Biochemist: Which surface of the target does this binder cover? The target is a MarR family winged helix-turn-helix transcriptional regulator from Lutispora, and the binder is an antibody Fv, with a heavy chain (HC) and a light chain (LC). These are the sequences.

Target: MNYNLSKEIIAKITSIYRAITYINKVRLQNEKYQGNQLPFITRIHDNPGISQEELSVLLKIDRTTISKAIKKLEDQGAVIRKKPRDDKRVWQLYVSDELLNDYQDIIDYLRYLYSITNCLTKEEMEVLYMLLNKVEKEASIMWSRFSD

Starting Fv, HC then LC: VH: EVQLVESGPALVKPTQTLTLTCSFSGFSLDTRYIYVSWIRQPPGKALEWLALIYRGKYRDYITYSSSLKTRLTISKDTSKSQVVLTMTNMDPVDTATYYCARIDRPTSKGSSAFDLWGRGTLVTVSS VL: QPVLTQPPSASGTPGQRVTISCSGSSSNIEVLHVSWYQQVPGTAPKLLIYGNSNRPSGVPDRFSGSKSATSASLAISGLQSEDEADYYCAARDISRGLNWVFGGGTKLTVL

Folding the sequences together gives this model.
């Protein structure tokens, strides 16, 4: 019954994602870090000592993709890993001293990028977040049925 | 040829506001990732970092010591090649030699260290 | 009290090797870069080591830096009388808003 409206909603989400991806490609093409790396950088910065498993849960990204992303950031010198003294089963993640020097520029870019929601009132943003969260949960359930 | 020189009053009374100027040559604060910082040293004691300013990719960034941030303001005047620090409500415990110092990230492979220091200026806070 | 702990003094004889320790924590030295400064009495500090172990141009290779876990070390080989100075370690600290913190300093005496 709601097929046409569902189609248009998904088309809008896809169009927004493509716009953000394109902006990241153009604005970051000569920069150290790609747009798809920024969510990992900010979450590790905000949660010093986070594990790869905790990061996978936080970002809703599978462990293989997380492991590849973290390895790349480590090779670039942006992230360091260390063994915890009291739980040696997991590696703790930290942003490096080199990344910290770039962090203000990264945050200012993200403020620019996320300003696309400034067309909304605070109330509209809160409702949109709630509705997107409902759809995201259902998408995650569908995805998990295929990712063993 | 590349240097920093601090200037300001040698004597300040308690509660007054201190204004210090760092005059520099041989580099520009419009160059990205060149930092100018203020660091002080009480007589016979350790160094204490106060504040820094630098030009990043999009704007100037400023960071203050967490313990002193309510008393500090740092600014720059690019046309005069100067960085200015103000510190409010001076107290005798603020008696120190005040240094300005540089971090030159472009030549240090992204490492942050104070590679160039001024000679310092002694500020005494006394009634 | 300084966040980074250094012995207040050290000594050696000309030609010998001296090390100066800098003890920190998991919020600074363990995960962030260490730098070292030499201060001859009555003068401004001078950078000796940055990025844990790198020497800037003009610093003799008898100065070397290293770190392990939460501790850093400055080593001076072939000690000379002009090495008599105060030595400070420094790092940023995650728990203090990434402010720079300095060690309390070590007075090196050449005997």
């Amino acid at each position: 019954m709601n097929y046409n409206l569902s189609k248009e909603i998904i088309a809008k989400i896809t169009s927004i994602y493509r716009a953000i991806t394109y902006i990241n490609k153009v604005r970051l093409q000569n920069e150290k870090y790609q747009g798809n790396q920024l969510p990992f950088i900010t979450r590790i910065h905000d949660n010093p000592g986070i594990s790869q498993e905790e990061l996978s849960v936080l970002l809703k990204i599978d462990r293989t993709t997380i492991s590849k992303a973290i390895k790349k950031l480590e090779d670039q010198g942006a992230v360091i890993r260390k063994k915890p003294r009291d739980d040696k089963r997991v590696w703790q993640l930290y942003v490096s001293d080199e990344l910290l020097n770039d962090y203000q520029d990264i945050i200012d870019y993200l403020r620019y990028l996320y300003s696309i929601t400034n067309c909304l009132t605070k109330e509209e943003m809160e409702v949109l977040y709630m509705l997107l969260n409902k759809v995201e949960k259902e998408a995650s359930i569908m995805w998990s049925r295929f990712s063993d | 040829e590349v240097q920093l020189v601090e200037s300001g009053p040698a004597l300040v009374k308690p509660t007054q506001t201190l204004t210090l100027t760092c005059s520099f040559s041989g580099f520009s604060l419009d160059t990205r990732y060149i930092y100018v910082s203020w660091i002080r040293q009480p007589p016979g004691k350790a160094l204490e970092w106060l504040a820094l300013i630098y030009r990043g990719k999009y704007r100037d960034y400023i960071t203050y010591s967490s313990s002193l941030k309510t008393r500090l303001t740092i600014s720059k005047d690019t046309s005069k090649s100067q960085v200015v620090l103000t510190m409010t409500n001076m107290d005798p415990v603020d008696t120190a030699t005040y240094y300005c110092a540089r971090i030159d990230r472009p030549t240090s492979k992204g490492s942050s260290a104070f590679d160039l220091w001024g000679r310092g200026t002694l500020v005494t806070v006394s009634s | 009290q300084p966040v980074l702990t250094q012995p207040p003094s050290a000594s050696g004889t000309p030609g010998q090797r001296v090390t100066i320790s800098c003890s920190g924590s998991s919020s600074n030295i363990e995960v962030l870069h260490v730098s070292w400064y030499q201060q001859v009495p009555g003068t401004a500090p001078k950078l000796l080591i940055y990025g844990n172990s790198n020497r800037p141009s003009g610093v003799p290779d008898r100065f070397s830096g290293s770190k392990s876990a939460t501790s850093a070390s400055l080593a001076i080989s072939g000690l000379q009388s002009e090495d008599e100075a105060d030595y400070y370690c420094a790092a940023r600290d995650i728990s203090r808003g990434l402010n720079w913190v300095f060690g309390g300093g070590t007075k090196l005496t050449v005997l």

Structural biologist: It covers a mostly helical face, with nearby strands and loops at its edge. One target helix offers acidic Asp102, Asp105 and Asp108 beside polar Asn101 and Gln104, and Asp97, Glu98 and Leu100 lie just before them. HC sits largely along the acidic stretch. LC covers Asp97 and Leu100 and reaches toward the target's Pro48, Ile80, Lys82 and Tyr94. Numbers simply count along each chain, so they are not a standard antibody scheme. Both the complexes and the verdicts on binding here come from computed structure predictions and the scores of their interfaces, not from measurements.

Biochemist: The starting Fv is the reference, then. Take Tyr61 in CDR-H2 of HC, replaced by lysine: HC Y61K. How does that mutant fare?

Structural biologist: Its predicted affinity is far lower, so the reference stays. Tyr61 lies against the target's Gln104, Asp105 and Asp108, and hydrogen-bonds to both aspartates and to the backbone of Gln104. The mutant gives no reliable pose, so its new contacts can't be read. A positive charge might be expected to suit two aspartates, so the contacts don't explain this result.

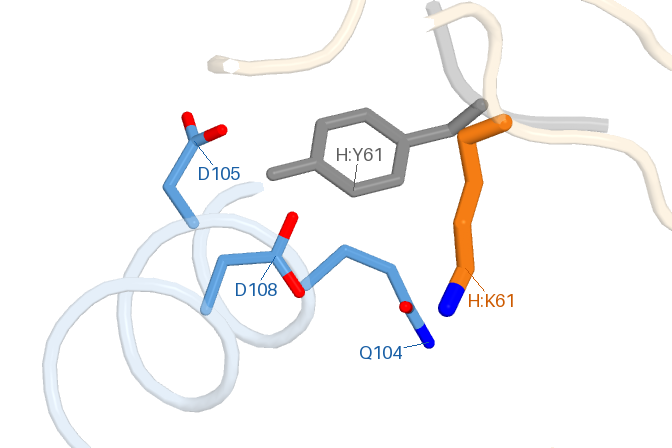
Close-up of HC Y61K laid onto the earlier design's pose, with the old side chain in gray, the new one in orange, and target residues Gln104, Asp105 and Asp108 in blue. These views use one predicted model apiece and draw its polar contacts as dashes; the text goes by what most predictions agree on, which may be fewer bonds.

Biochemist: Elsewhere in CDR-H2, HC K57N exchanges Lys57 for asparagine. What is the prediction?

Structural biologist: Strongly harmful, and the reference is unchanged. Lys57 forms a salt bridge with the target's Glu31, touches Asp105, and hydrogen-bonds to Asp105 through its own backbone. No dependable pose emerges for the mutant. Asparagine is neutral, so losing the charge that pairs with Glu31 probably contributes.

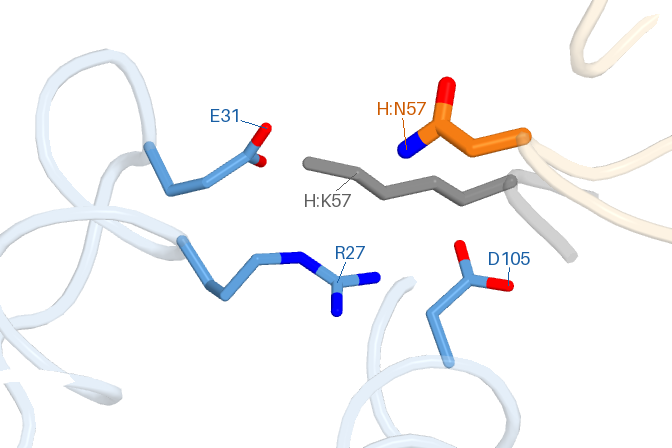
Close-up of HC K57N laid onto the earlier design's pose, with target residues Arg27, Glu31 and Asp105.

Biochemist: In CDR-H3, HC K109L puts leucine in place of Lys109. Does the model accept it?

Structural biologist: No, this mutant underperforms the reference in silico by a wide margin and is dropped. Yet Lys109 only grazes the target's Glu98, and the model is unsure where the mutant sits. Losing a positive charge near an acidic residue may matter, but so slight a contact doesn't account for so large a drop.

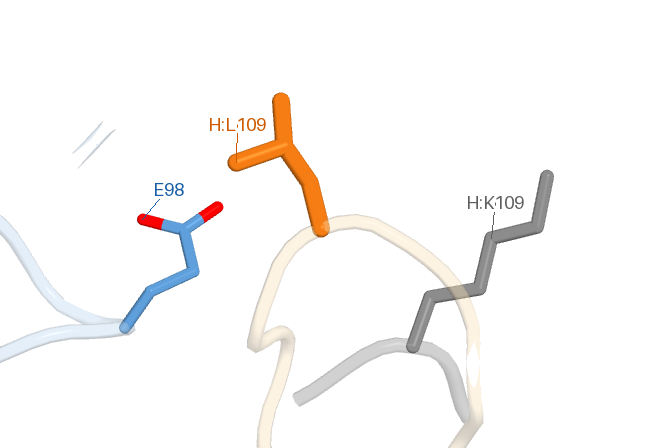
Close-up of HC K109L laid onto the earlier design's pose, with target residue Glu98.

Biochemist: On LC, Leu32 sits in CDR-L1. What happens with phenylalanine there, LC L32F?

Structural biologist: Predicted affinity is higher, a plain gain, and this mutant becomes the reference. Both side chains lie against the target's Asp97 and Leu100, so the partners stay the same. The larger aromatic ring probably offers more surface to Leu100. Nearby, LC Ile94 gains contact with the target's Tyr94, while HC Lys57 no longer touches Glu31 closely and LC His33 loses its hydrogen bond to Glu98.

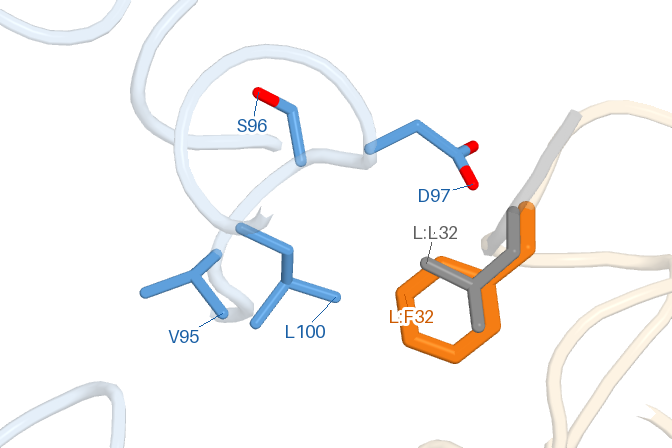
Close-up of LC L32F, with target residues Val95, Ser96, Asp97 and Leu100.

Biochemist: With Phe32 now in the reference, consider its CDR-L1 neighbour, His33. LC H33A trims it to alanine. Helpful, harmless or harmful?

Structural biologist: Harmful, though not drastically so, and the reference holds. His33 makes a backbone hydrogen bond to the target's Asp97 and also rests its side chain there. Alanine keeps the backbone bond but loses the side-chain contact, which likely accounts for part of the decline. HC Tyr61 also loses its bond to the backbone of Gln104, and LC Val31 its contact with Lys82.

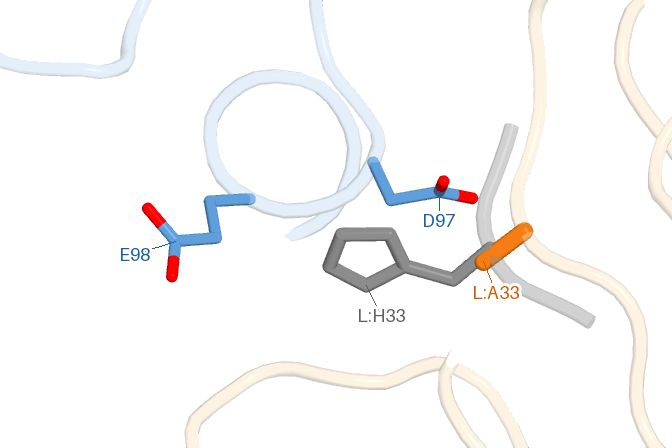
Close-up of LC H33A, with target residues Asp97 and Glu98.

Biochemist: Back to CDR-H3 of HC, where R105L swaps Arg105 for leucine. What does that do?

Structural biologist: Almost nothing: the mutant is level with the reference in silico, which is kept. Arg105 forms a salt bridge with the target's Asp102 and hydrogen-bonds to the backbone of Asn101, with the target's Lys32 as a like-charged neighbour. Leucine retains only the contact with Asn101. In the mutant's model, however, HC Arg32 forms salt bridges with Asp102 and Asp105, which may offset the lost charge.

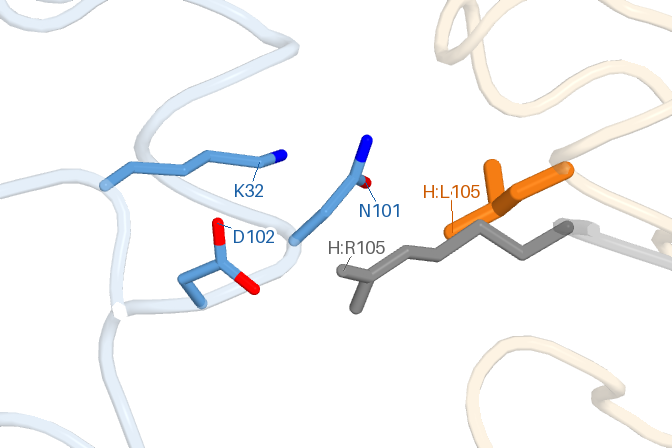
Close-up of HC R105L, with target residues Lys32, Asn101 and Asp102.

Biochemist: What about CDR-H2 Tyr54 becoming asparagine, HC Y54N?

Structural biologist: Predicted affinity falls steeply, and the substitution is not carried forward. Tyr54 makes only marginal contact with the target's Asn101 and Gln104, and the mutant's placement is too uncertain to interpret. Those contacts are too light to explain the size of the loss.

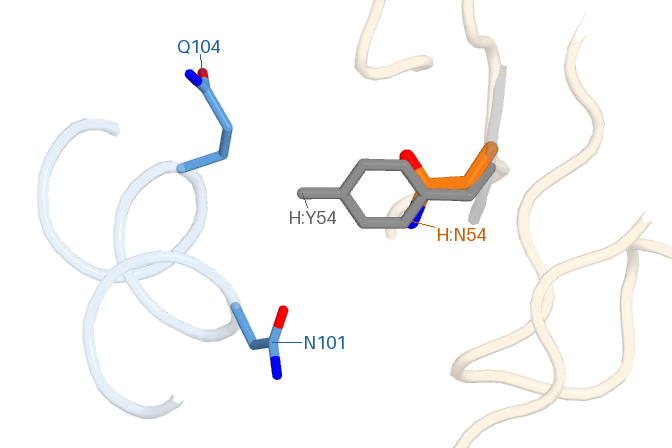
Close-up of HC Y54N laid onto the earlier design's pose, with target residues Asn101 and Gln104.

Biochemist: Gly56 is in the same loop. HC G56S adds just a small polar side chain. Is it tolerated?

Structural biologist: It is predicted to be severely harmful, so the reference stands. Gly56 sits at the fringe of the target's Asp105 with little direct contact, and again no trustworthy pose is available for the mutant. Serine is small and polar, and nothing in the contacts shows why it should cost so much.

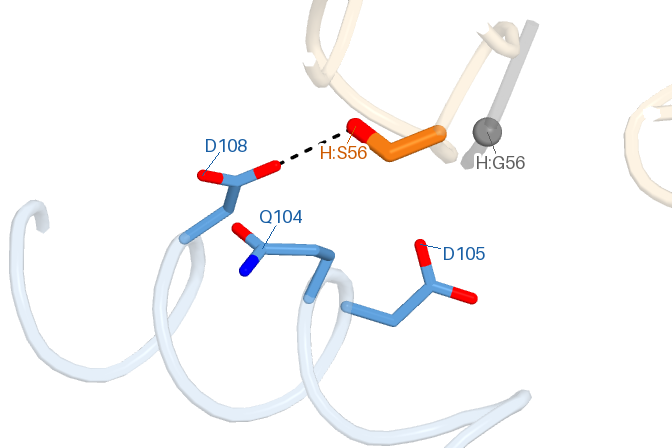
Close-up of HC G56S, with target residues Gln104, Asp105 and Asp108.

Biochemist: Still in CDR-H2, HC R59G removes the whole side chain of Arg59. How does the mutant compare?

Structural biologist: Far below the reference, which remains in place. Arg59 forms a salt bridge with the target's Asp108, despite having the like-charged Arg111 close by. Glycine cannot make that salt bridge, a likely part of the loss, although the mutant's own interface is not confidently modelled.

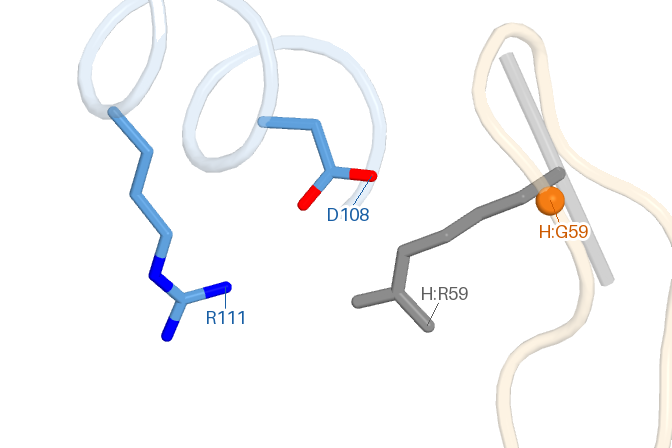
Close-up of HC R59G laid onto the earlier design's pose, with target residues Asp108 and Arg111.

Biochemist: Position 61 of HC comes up again, now with glutamine: Y61Q. What is the outcome?

Structural biologist: This one is predicted to be harmless, matching the reference without replacing it. Tyr61 touches the target's Gln104, Asp105 and Asp108 and hydrogen-bonds to both aspartates. Glutamine keeps contact with Gln104 and the bond to Asp108. Its polar side chain seems to preserve enough, even though HC Tyr33 also loses its bond to Asp105.

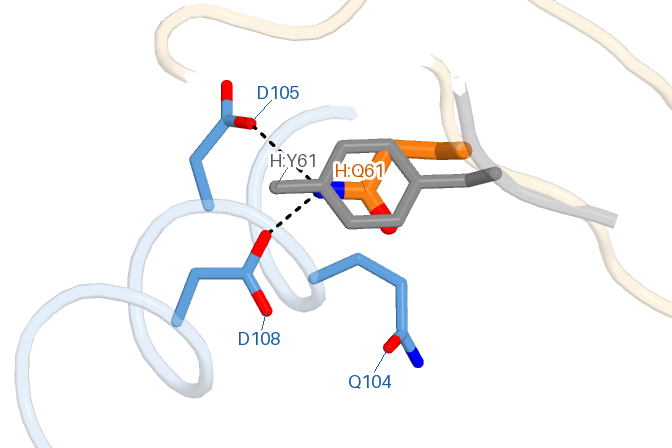
Close-up of HC Y61Q, with target residues Gln104, Asp105 and Asp108.

Biochemist: In CDR-L3, LC R92I turns Arg92 into isoleucine. Does a hydrophobic side chain work there?

Structural biologist: Not in the predictions: the mutant scores far worse, and the reference is retained. Arg92 forms a salt bridge with the target's Asp97 and lies against Leu100. Isoleucine could still meet Leu100 but cannot pair with Asp97, which probably matters. The model offers no firm pose to check this against.

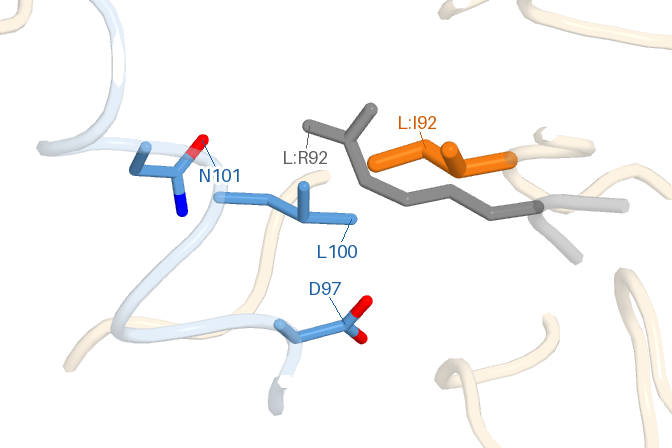
Close-up of LC R92I, with target residues Asp97, Leu100 and Asn101.

Biochemist: Also in CDR-L3, LC L98Y replaces Leu98 with tyrosine. What follows?

Structural biologist: Predicted affinity is much higher, and the mutant becomes the new reference, now carrying Phe32 and Tyr98 in LC. Leu98 rests on the target's His45 and Leu100. Tyrosine keeps both, adds Val95, and hydrogen-bonds to the backbone of His45. A side chain both aromatic and polar likely suits this mixed patch. The one loss noted elsewhere is HC Tyr61's bond to Asp108.

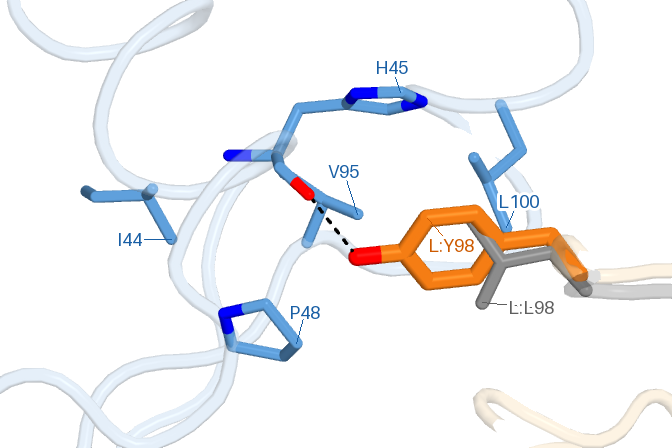
Close-up of LC L98Y, with target residues Ile44, His45, Pro48, Val95 and Leu100.

Biochemist: Against that reference, LC R92A cuts Arg92 back to alanine. What is the result?

Structural biologist: A large predicted loss, so the reference is unchanged. Here Arg92 pairs with the target's Asp97, touches Leu100 and hydrogen-bonds to Asn101. Alanine is too short and uncharged to replace those interactions, and the mutant has no clear pose. As with isoleucine, the missing positive charge is the likeliest reason.

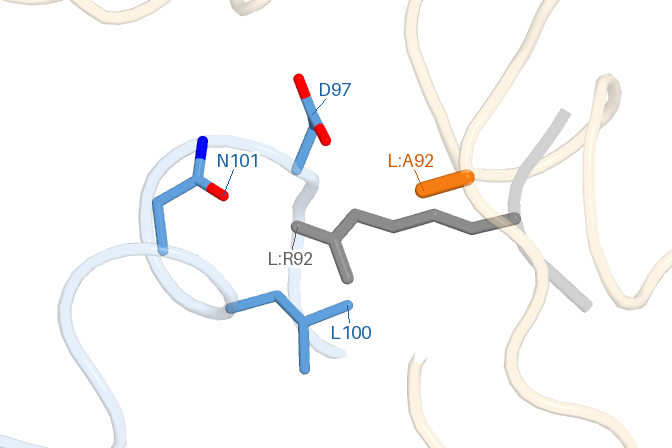
Close-up of LC R92A, with target residues Asp97, Leu100 and Asn101.

Biochemist: In CDR-H3, HC G110K puts a long, charged side chain where Gly110 was. How does it do?

Structural biologist: It performs on par with the reference, which is kept. Gly110 has only faint contact with the target's Asp97, Glu98 and Asn101, and Lys110 makes no lasting contact at all. The new side chain probably stays clear of the target. HC Tyr61 regains its bond to Asp108, with no visible benefit to the ranking.

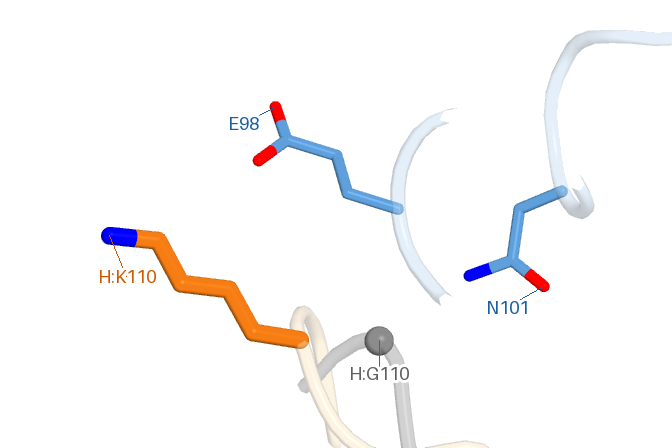
Close-up of HC G110K, with target residues Glu98 and Asn101.

Biochemist: And HC Y61T, which places the smaller threonine at position 61?

Structural biologist: Predicted affinity is essentially the same, and the reference stays. Tyr61 touches the target's Gln104, Asp105 and Asp108 and hydrogen-bonds to Asp105, whereas threonine keeps only Gln104. Other HC residues shift: Arg32 gains a salt bridge with Asp105 and Tyr35 a bond to the backbone of Asn101, while Tyr33 and Arg105 each lose a hydrogen bond. The gains may balance the losses.

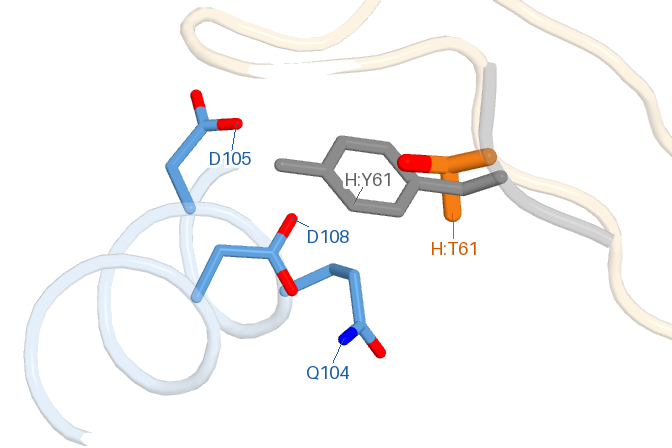
Close-up of HC Y61T, with target residues Gln104, Asp105 and Asp108.

Biochemist: LC Y98I then tries isoleucine at position 98. Where does it land?

Structural biologist: Far below the reference in silico, so Tyr98 remains. Tyrosine touches the target's His45, Val95 and Leu100 and bonds to the backbone of His45; isoleucine keeps only Leu100. It has no polar group to replace that hydrogen bond, a probable part of the loss. New bonds from HC Tyr61 to Asp108 and LC Arg92 to the backbone of Asp97 don't make up for it.

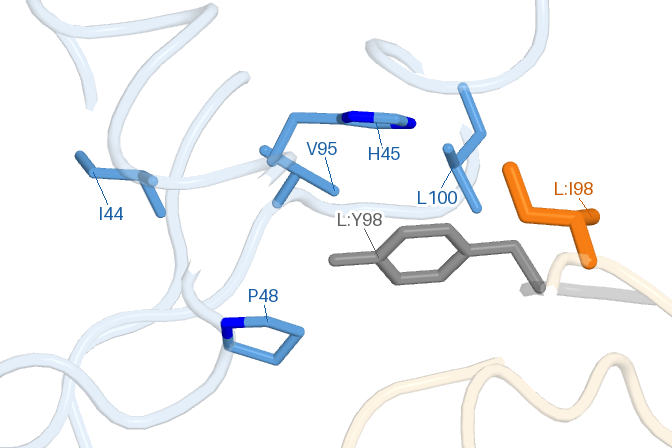
Close-up of LC Y98I, with target residues Ile44, His45, Pro48, Val95 and Leu100.

Biochemist: Which design is the overall best, then?

Structural biologist: The one carrying LC L32F + L98Y, predicted to bind far better than the starting Fv.

Best design, HC then LC: VH: EVQLVESGPALVKPTQTLTLTCSFSGFSLDTRYIYVSWIRQPPGKALEWLALIYRGKYRDYITYSSSLKTRLTISKDTSKSQVVLTMTNMDPVDTATYYCARIDRPTSKGSSAFDLWGRGTLVTVSS VL: QPVLTQPPSASGTPGQRVTISCSGSSSNIEVFHVSWYQQVPGTAPKLLIYGNSNRPSGVPDRFSGSKSATSASLAISGLQSEDEADYYCAARDISRGYNWVFGGGTKLTVL

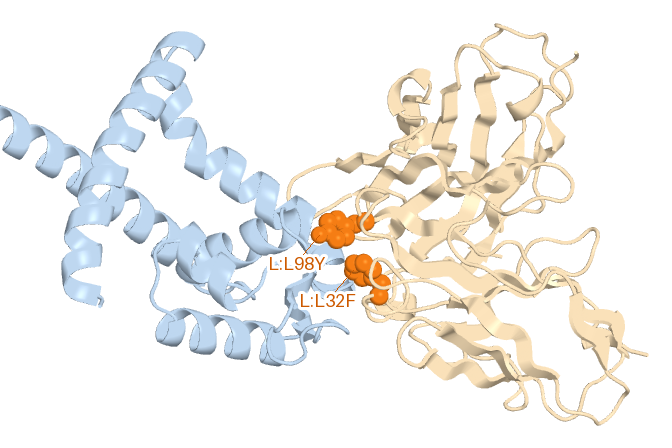
The whole final complex, with the target in pale blue, the binder in pale orange, and the side chains that differ from the start as orange spheres.

Biochemist: So what does this target want from a binder?

Structural biologist: The predictions favor an LC that pairs aromatic side chains with one well-placed charge. At LC position 98, tyrosine is preferred to leucine or isoleucine, so contact with Leu100 alone is not enough; reaching His45 and Val95 seems to help. At LC 32, phenylalanine improves on leucine against Leu100. LC 92 should stay arginine to meet Asp97, since neither isoleucine nor alanine is tolerated. LC His33 deserves keeping too, at a smaller predicted cost if lost.

On HC, the predictions favor positive charge at Lys57 and Arg59, facing Glu31 and Asp108, though each rests on a single substitution. But acidic neighbours don't make every added charge useful: at HC 61, lysine is strongly disfavored, while glutamine and threonine match tyrosine. HC 105 tolerates leucine, and HC 110 tolerates lysine without gaining from it.

Avoid neutral replacements at LC 92, HC 57 and HC 59, and avoid isoleucine at LC 98. Leave HC Tyr54, Gly56 and Lys109 alone as well: the substitutions tried there are costly in the predictions, for reasons their slight contacts don't reveal.